A helical minibinder and its variants against a bacterial DUF892 family protein

The starting design was an 88-residue minibinder that laid its first and third helices against a bacterial DUF892 family protein. All structures were computer models, and every effect on binding was predicted from them rather than measured.

Target sequence: MVRTRTFQGLFLDQIRSLYSAETQLLRLLPRMTRAATLPALKQDFLNHIEDTKENLARLEELFHRLKDTPWGKHCSAMQGIVFECNGMTQANYCQSVRDAGLMAGAERIEHYETAAYGTARAFALLLQDRQSAVQLKRTLKEESTTLKLLL

Starting binder sequence: MTEEEKEKEEMKAKFIEGAKEQFKDVFKHYGATGDKELLEQIAELFMKKLEESSADEAPKIYRQQEELLDIYMDGNFDEARKRLKELE

Folding the sequences together gives this model.
Amino acid sequence: MVRTRTFQGLFLDQIRSLYSAETQLLRLLPRMTRAATLPALKQDFLNHIEDTKENLARLEELFHRLKDTPWGKHCSAMQGIVFECNGMTQANYCQSVRDAGLMAGAERIEHYETAAYGTARAFALLLQDRQSAVQLKRTLKEESTTLKLLL
Amino acid sequence: MTEEEKEKEEMKAKFIEGAKEQFKDVFKHYGATGDKELLEQIAELFMKKLEESSADEAPKIYRQQEELLDIYMDGNFDEARKRLKELE
């Protein structure tokens, strides 16, 4: 059932991919925090860690309600972003340049998540799964342009 | 086969597929600049563990894989090698 080529199967694979993305991000953000120099930037990453934990818990609740598992789909898109951000944490840059690189990485992460959660919510709405749509919206701070185009 | 047994078999297959995708990406991004032989040993161990596992065991094994690969991707090859030997 979870491997079907149906629209429901596509939806489940999208939110499994989000679970993988959040798991990867949860491991990356402590490294970004340690590498950052500006106190405000460190605090933004610490806040993001807590947001990521909440996002994971919300996805787990969603999967529990659907009687399915969140595991088994690796998010290659986030892996690419993580690879670049991890490179910034390890590179021999001066502090201000490294902070700029970390900020650029964080911006890419936020845009990816906005697009991915927006699309996942649109899929939930098309499936008439309003509970999933509400749960995905809590992670999404603003509706994305993609979500508006799909609705 | 029961619906429960079929669901468990499908879930295990997803863990194996996800594990393969993760190794593909780690090889792509870290293989040339890291310790490629170590990465190959990690891949061999975990693919064997997942294939031999029950569906109930697969999530734990997949999480162990993610944790070890995180140590590898951070560049801690000596620690990754130590952890690999503990799992063999």

Along binder helix 1, K14 formed a salt bridge with target D13, F15 rested on target W71, D25 hydrogen-bonded to target H74 and S76, and H29 and Y30 lay against target F83. From binder helix 3, Y62 and R63 also met target W71, while D70 and D74 faced target R27 and R31, respectively. Each mutant was made from the incumbent, the best design up to that point, and compared with it.

1. Carrying R63W, the binder was predicted to attach less firmly. R63, on helix 3, had leaned against target W71. An aromatic partner for that ring is chemically plausible, but the mutant could not be placed reliably on the target. Perhaps a rigid indole did not fit where a flexible arginine had.

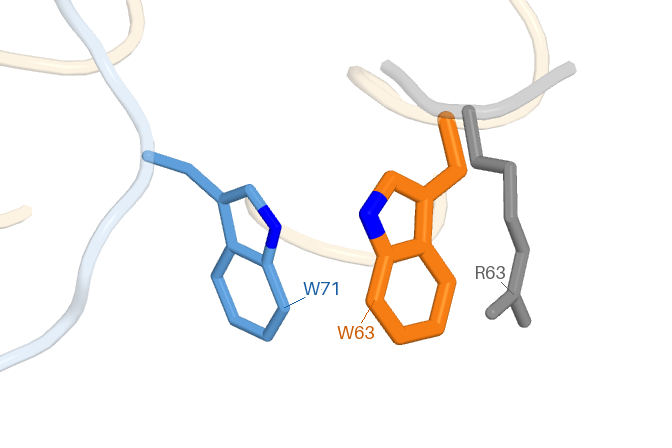
R63W beside target W71, with the old side chain in gray, the new one in orange and the target's residues in blue. Only one of the repeated predictions is pictured each time, with dashes for its possible hydrogen bonds; a bond that most other predictions lack is treated as absent in the text.

2. When K14E+D25S was introduced, the prediction was looser binding. On helix 1, the first change put a negative charge where lysine had paired with target D13, and the second shortened the side chain that had bonded to target H74 and S76. No dependable binding arrangement emerged, and either change could have been responsible.

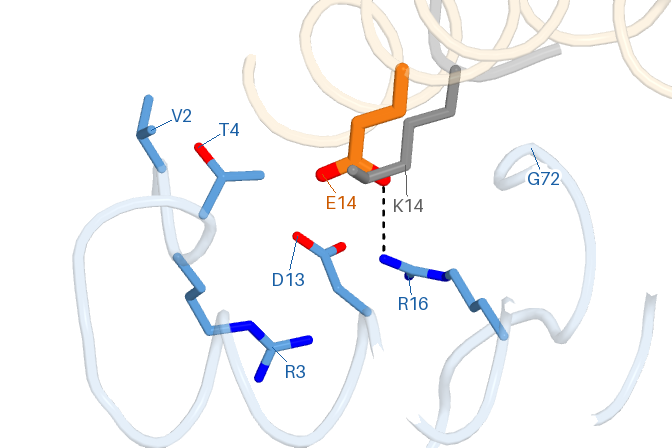
K14E near target D13, R16 and G72.

3. In silico, the affinity of H29Q+E66K declined relative to the incumbent. Binder H29 had offered a ring to target F83, whereas E66, on helix 3, had only grazed target W71. Polar glutamine may be a poorer partner for phenylalanine, but the mutant's placement was too uncertain to confirm that.

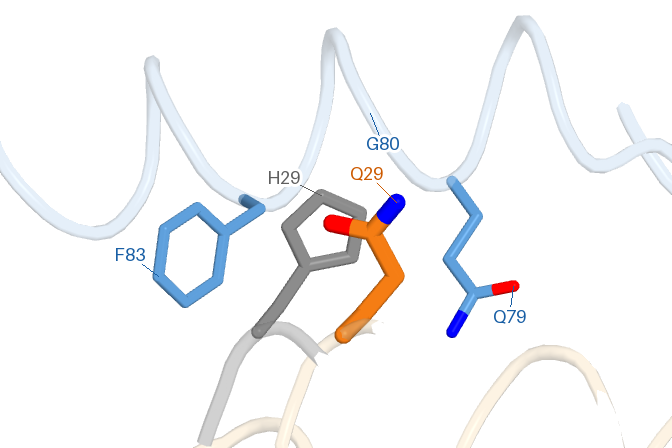
H29Q beside target Q79, G80 and F83.

4. Set against the incumbent, D70Y+D74N was predicted to bind worse. The helix 3 aspartates had lain against target R27 and R31, with D70 forming a salt bridge to R27. Removing both negative charges plausibly reduced attraction to this basic patch, though there was no trustworthy model of the new contacts.

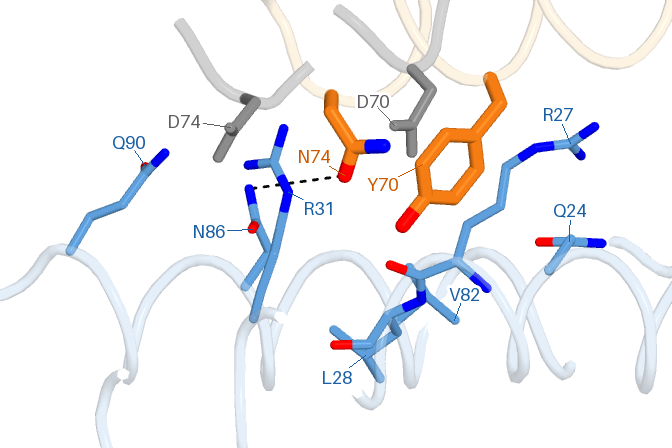
D70Y+D74N near target R27, R31, N86 and Q90.

5. With H29L+D74T, the binder was expected to hold more firmly, and this mutant became the incumbent. On helix 1, L29 touched target Q79 as well as F83, suggesting that a nonpolar side chain suited that surface. On helix 3, T74 stayed against target R31 and made a backbone hydrogen bond to target Q90. Binder E21 replaced D25 in packing against target H74, and binder D70 lost its salt bridge to target R27. Neither change could be credited alone.

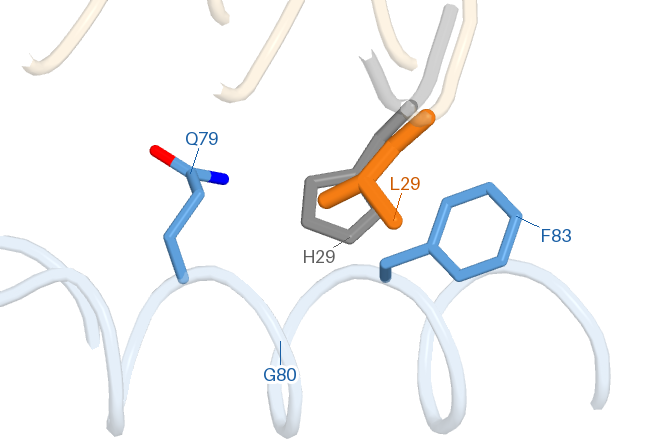
H29L beside target Q79, G80 and F83.

6. Introducing D25N gave far looser predicted binding, with no convincing placement on the target. Binder D25 had hydrogen-bonded to target H74 and S76. Asparagine is nearly the same size, but it lacks the charge and exchanges an accepting oxygen for a donating amide group. Because the change came alone, it suggested that the carboxylate itself mattered.

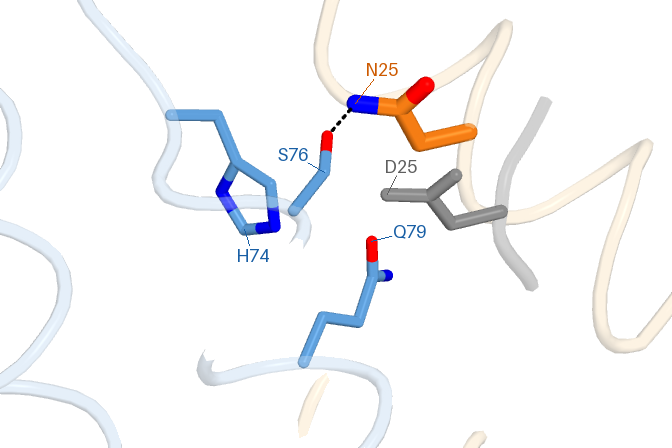
D25N beside target H74, S76 and Q79.

7. The computed affinity of M11Y+D70Y fell below the incumbent's. M11, on helix 1, had only brushed target R16, D68 and T69, while binder D70 had lain along target R27 and, in this incumbent, formed a salt bridge with R31. Added bulk or lost charge might explain the decline, but the modelled complex was too uncertain to tell.

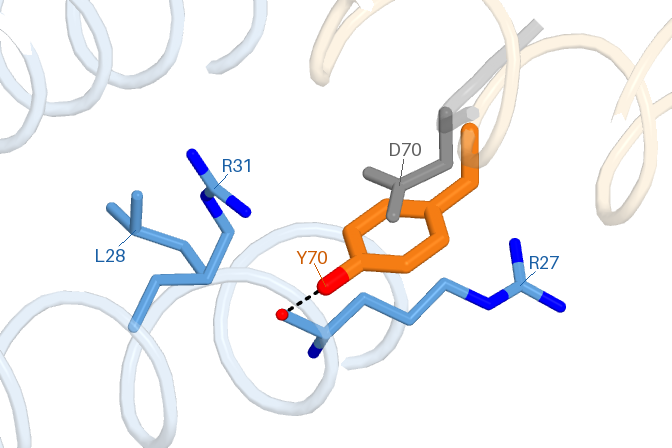
D70Y near target R27, L28 and R31.

8. Compared with the incumbent, K14N+Y30N came out far worse in the prediction. These helix 1 changes removed both the charge that had paired with target D13 and the tyrosine that had covered target F83 and hydrogen-bonded to N86. Asparagine was probably too short for either role, although the new contacts could not be established.

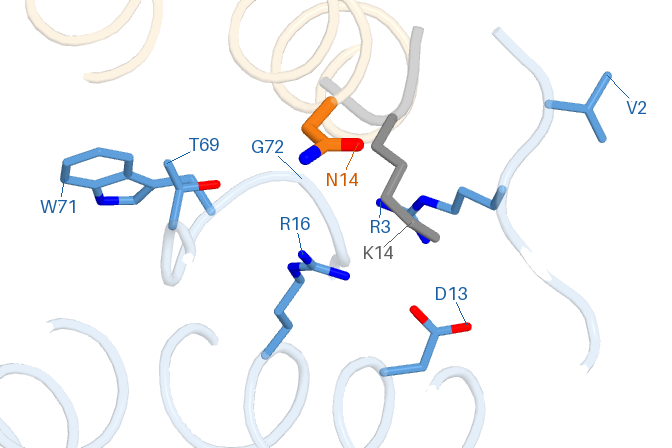
K14N near target D13, R16, T69 and W71.

9. Carrying D25N+T74Y, the binder was predicted to attach far less firmly, and its position was left unclear. Binder T74 had sat against target R31, where tyrosine would need more room. However, D25N had already caused a large drop by itself, so this mutant said little about the tyrosine.

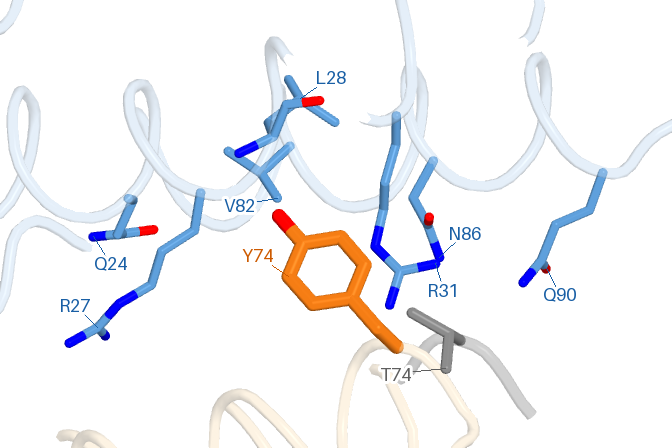
T74Y near target R27, R31, N86 and Q90.

10. With K14R+G75N introduced, the prediction was tighter binding, and both changes were carried forward. Binder R14 gave up lysine's salt bridge to target D13, but lay against target R16 and G72 and hydrogen-bonded to T69 and the backbone of W71. Its broad guanidinium group may thus have offset the like charge of target R16. In a binder loop, N75 hydrogen-bonded to target Q90, which glycine had scarcely reached, while binder R63 lost contact with target W71. Either change could have supplied the gain.

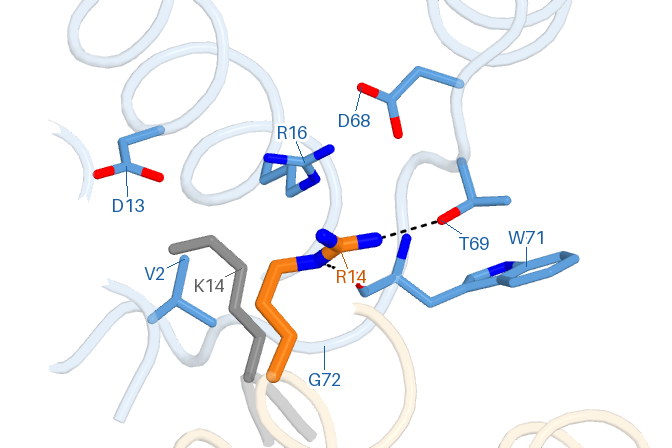
K14R among target D13, R16, T69, W71 and G72.

11. In silico, R14K+D70V had lower affinity than the incumbent. The binder also sat differently, with K14 against target T69 and W71 and V70 against target L26 and K53. Losing the arginine's hydrogen bonds and the aspartate's salt bridge to target R31 may have removed what held the earlier orientation.

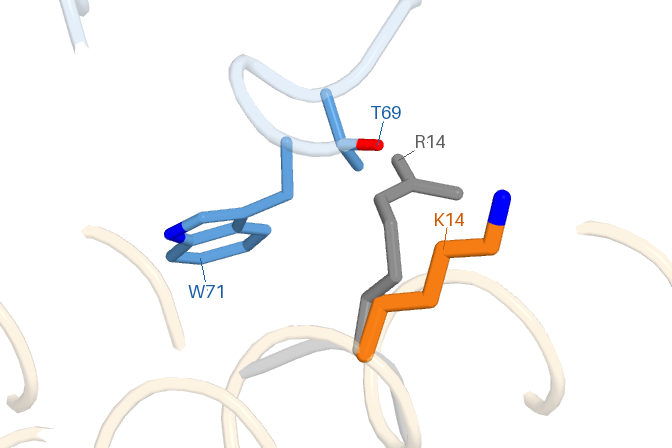
R14K beside target T69 and W71, with the old binder laid onto the new pose.

12. Against the incumbent, E7K+T74D was predicted to bind better, and it took over. On helix 1, E7 had made no lasting contact, and K7 only grazed target K67. The restored binder D74 stayed against target R31 without the backbone bond to Q90, and binder D25 gained contact with target Q79. An acid near arginine is electrostatically reasonable, but the contacts did not clearly explain the gain.

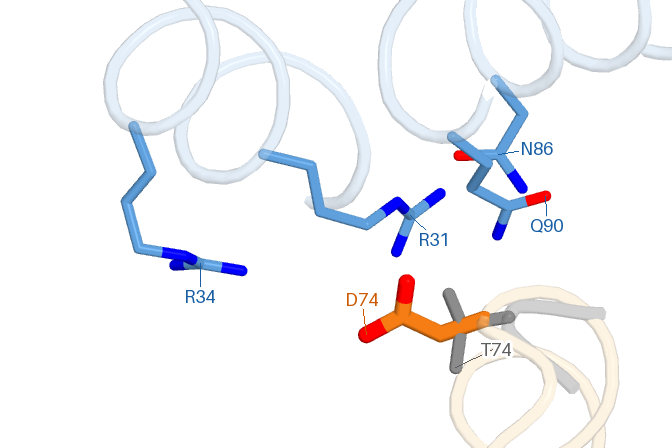
T74D near target R31, R34, N86 and Q90.

13. Bearing E66A+E67K, the binder was expected to hold less firmly. On helix 3, E66 had by now formed a salt bridge with target R27, whereas A66 made no lasting contact. K67, like the glutamate before it, just brushed that arginine, so reduced attraction to R27 was a likely cause. Contacts also shifted elsewhere: binder Y62 met target W71 and G72, while binder Y30 lost its hydrogen bond to target N86.

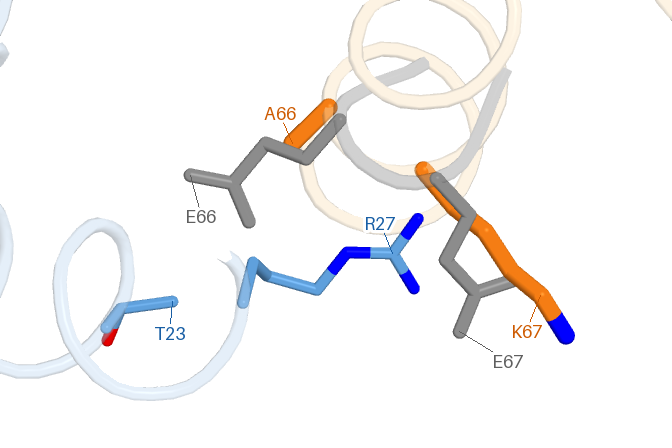
E66A+E67K near target T23 and R27.

14. Introducing R14N+E67V led to looser predicted binding. Binder N14 scarcely reached target G72 and made none of arginine's hydrogen bonds to that loop. Binder position 67 remained at the fringe of target R27, which made the shortening at 14 the likelier cause. Meanwhile, binder D74 gained a salt bridge with target R31, and binder E66 stopped packing against target R27.

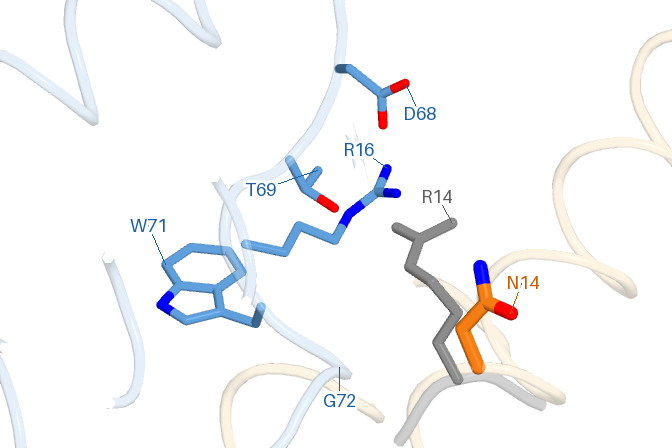
R14N near target R16, T69, W71 and G72.

15. The modelled affinity of R14W+G18L dropped far below the incumbent's, and no credible complex emerged. Tryptophan replaced the arginine that had bonded to target T69 and W71. One turn along helix 1, G18 had skimmed target G72 and H74, so leucine may have crowded a spot where the two proteins passed close together.

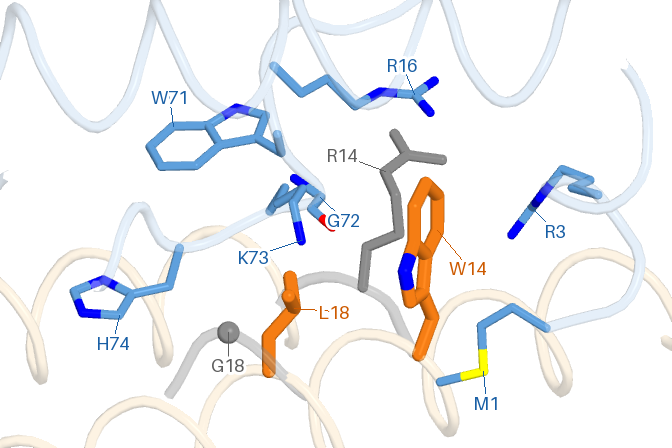
R14W+G18L near target R16, W71, G72 and H74.

16. Relative to the incumbent, E10M+Y30V was predicted to be far worse. On helix 1, E10 no longer had a steady partner, while Y30 had engaged target F83 and N86. Valine lacks both ring and hydroxyl and is a mediocre helix former, making it the stronger suspect, though the mutant's contacts remained unresolved.

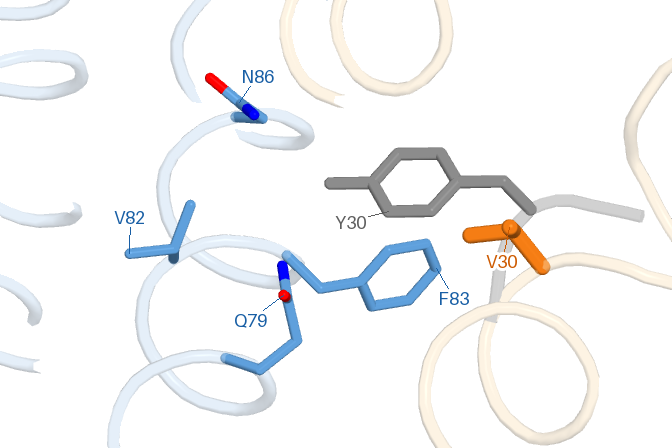
Y30V near target Q79, V82, F83 and N86.

17. Carrying E21Q, the binder was predicted to attach about as firmly, so the incumbent stayed. Q21, on helix 1, kept the contact with target H74 and added a hydrogen bond to target S76. An extra bond need not pay, since polar groups give up bonds to water to make it.

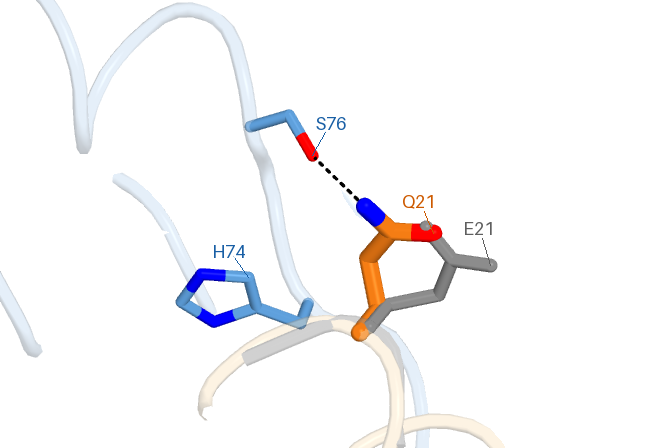
E21Q beside target H74 and S76.

18. When F15M was introduced, predicted binding tightened, and the mutant became the incumbent. On helix 1, F15 had touched target W71 and G72, whereas M15 touched only W71. Binder E66 also lost its packing against target R27. The contacts alone did not explain the gain, though flexible methionine may have fitted the tryptophan more comfortably.

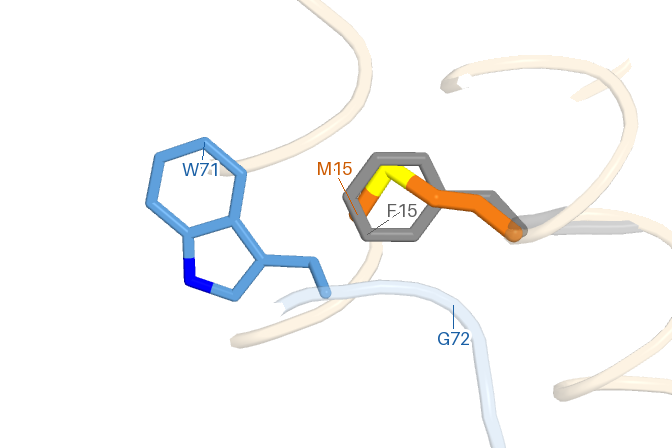
F15M beside target W71 and G72.

19. In silico, the affinity of R14I+Y30F fell far below the incumbent's. Binder I14 retained only the contact with target G72, and binder F30 still met target F83 but had no hydroxyl to offer N86. Among other shifts, binder M11 moved from target W71 to D68. The result suggested that nonpolar contact could not replace the lost hydrogen bonds, without showing which change cost more.

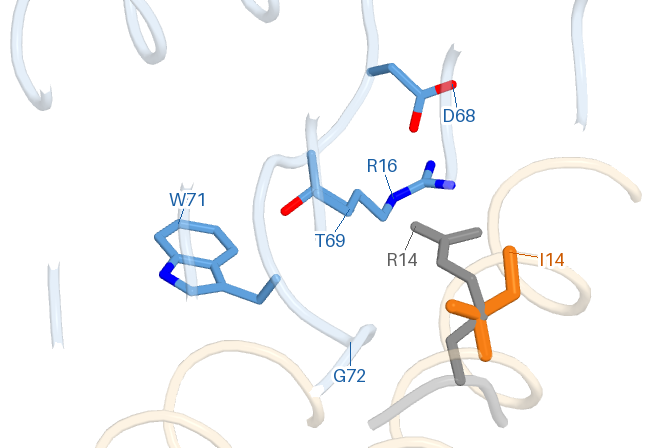
R14I near target R16, D68, T69, W71 and G72.

The best design overall was mutant 18, which differed from the start by E7K+K14R+F15M+H29L+G75N. It was predicted to bind far better than the starting design, and its interface was modelled with confidence.

Final binder sequence: MTEEEKKKEEMKARMIEGAKEQFKDVFKLYGATGDKELLEQIAELFMKKLEESSADEAPKIYRQQEELLDIYMDNNFDEARKRLKELE

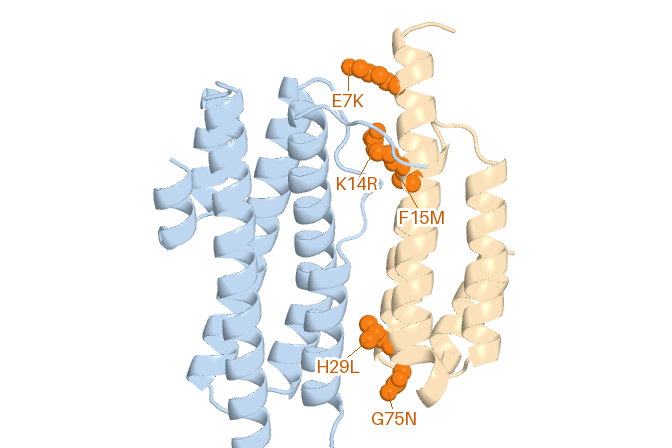
The final complex, with the target in pale blue, the binder in pale orange and the side chains that differ from the start as orange spheres.

The predictions favored a binder whose first helix combined specific hydrogen bonds with nonpolar packing. The clearest evidence came from single changes: aspartate over asparagine at binder position 25, facing target H74 and S76, and methionine over phenylalanine at 15, against target W71. Paired changes supported, less directly, arginine at 14 to reach the target loop around T69, leucine at 29 against target Q79 and F83, and tyrosine at 30 for target F83 and N86.

On helix 3, the predictions favored acids at binder positions 70 and 74, and possibly 66, opposite target R27 and R31, followed by a loop asparagine at 75 for target Q90. They disfavored neutralizing binder D25, stripping negative charge from helix 3 and placing tryptophan at 63. Mutants that replaced binder R14 or Y30, or added bulk at 18, also fared worse, though always alongside another change.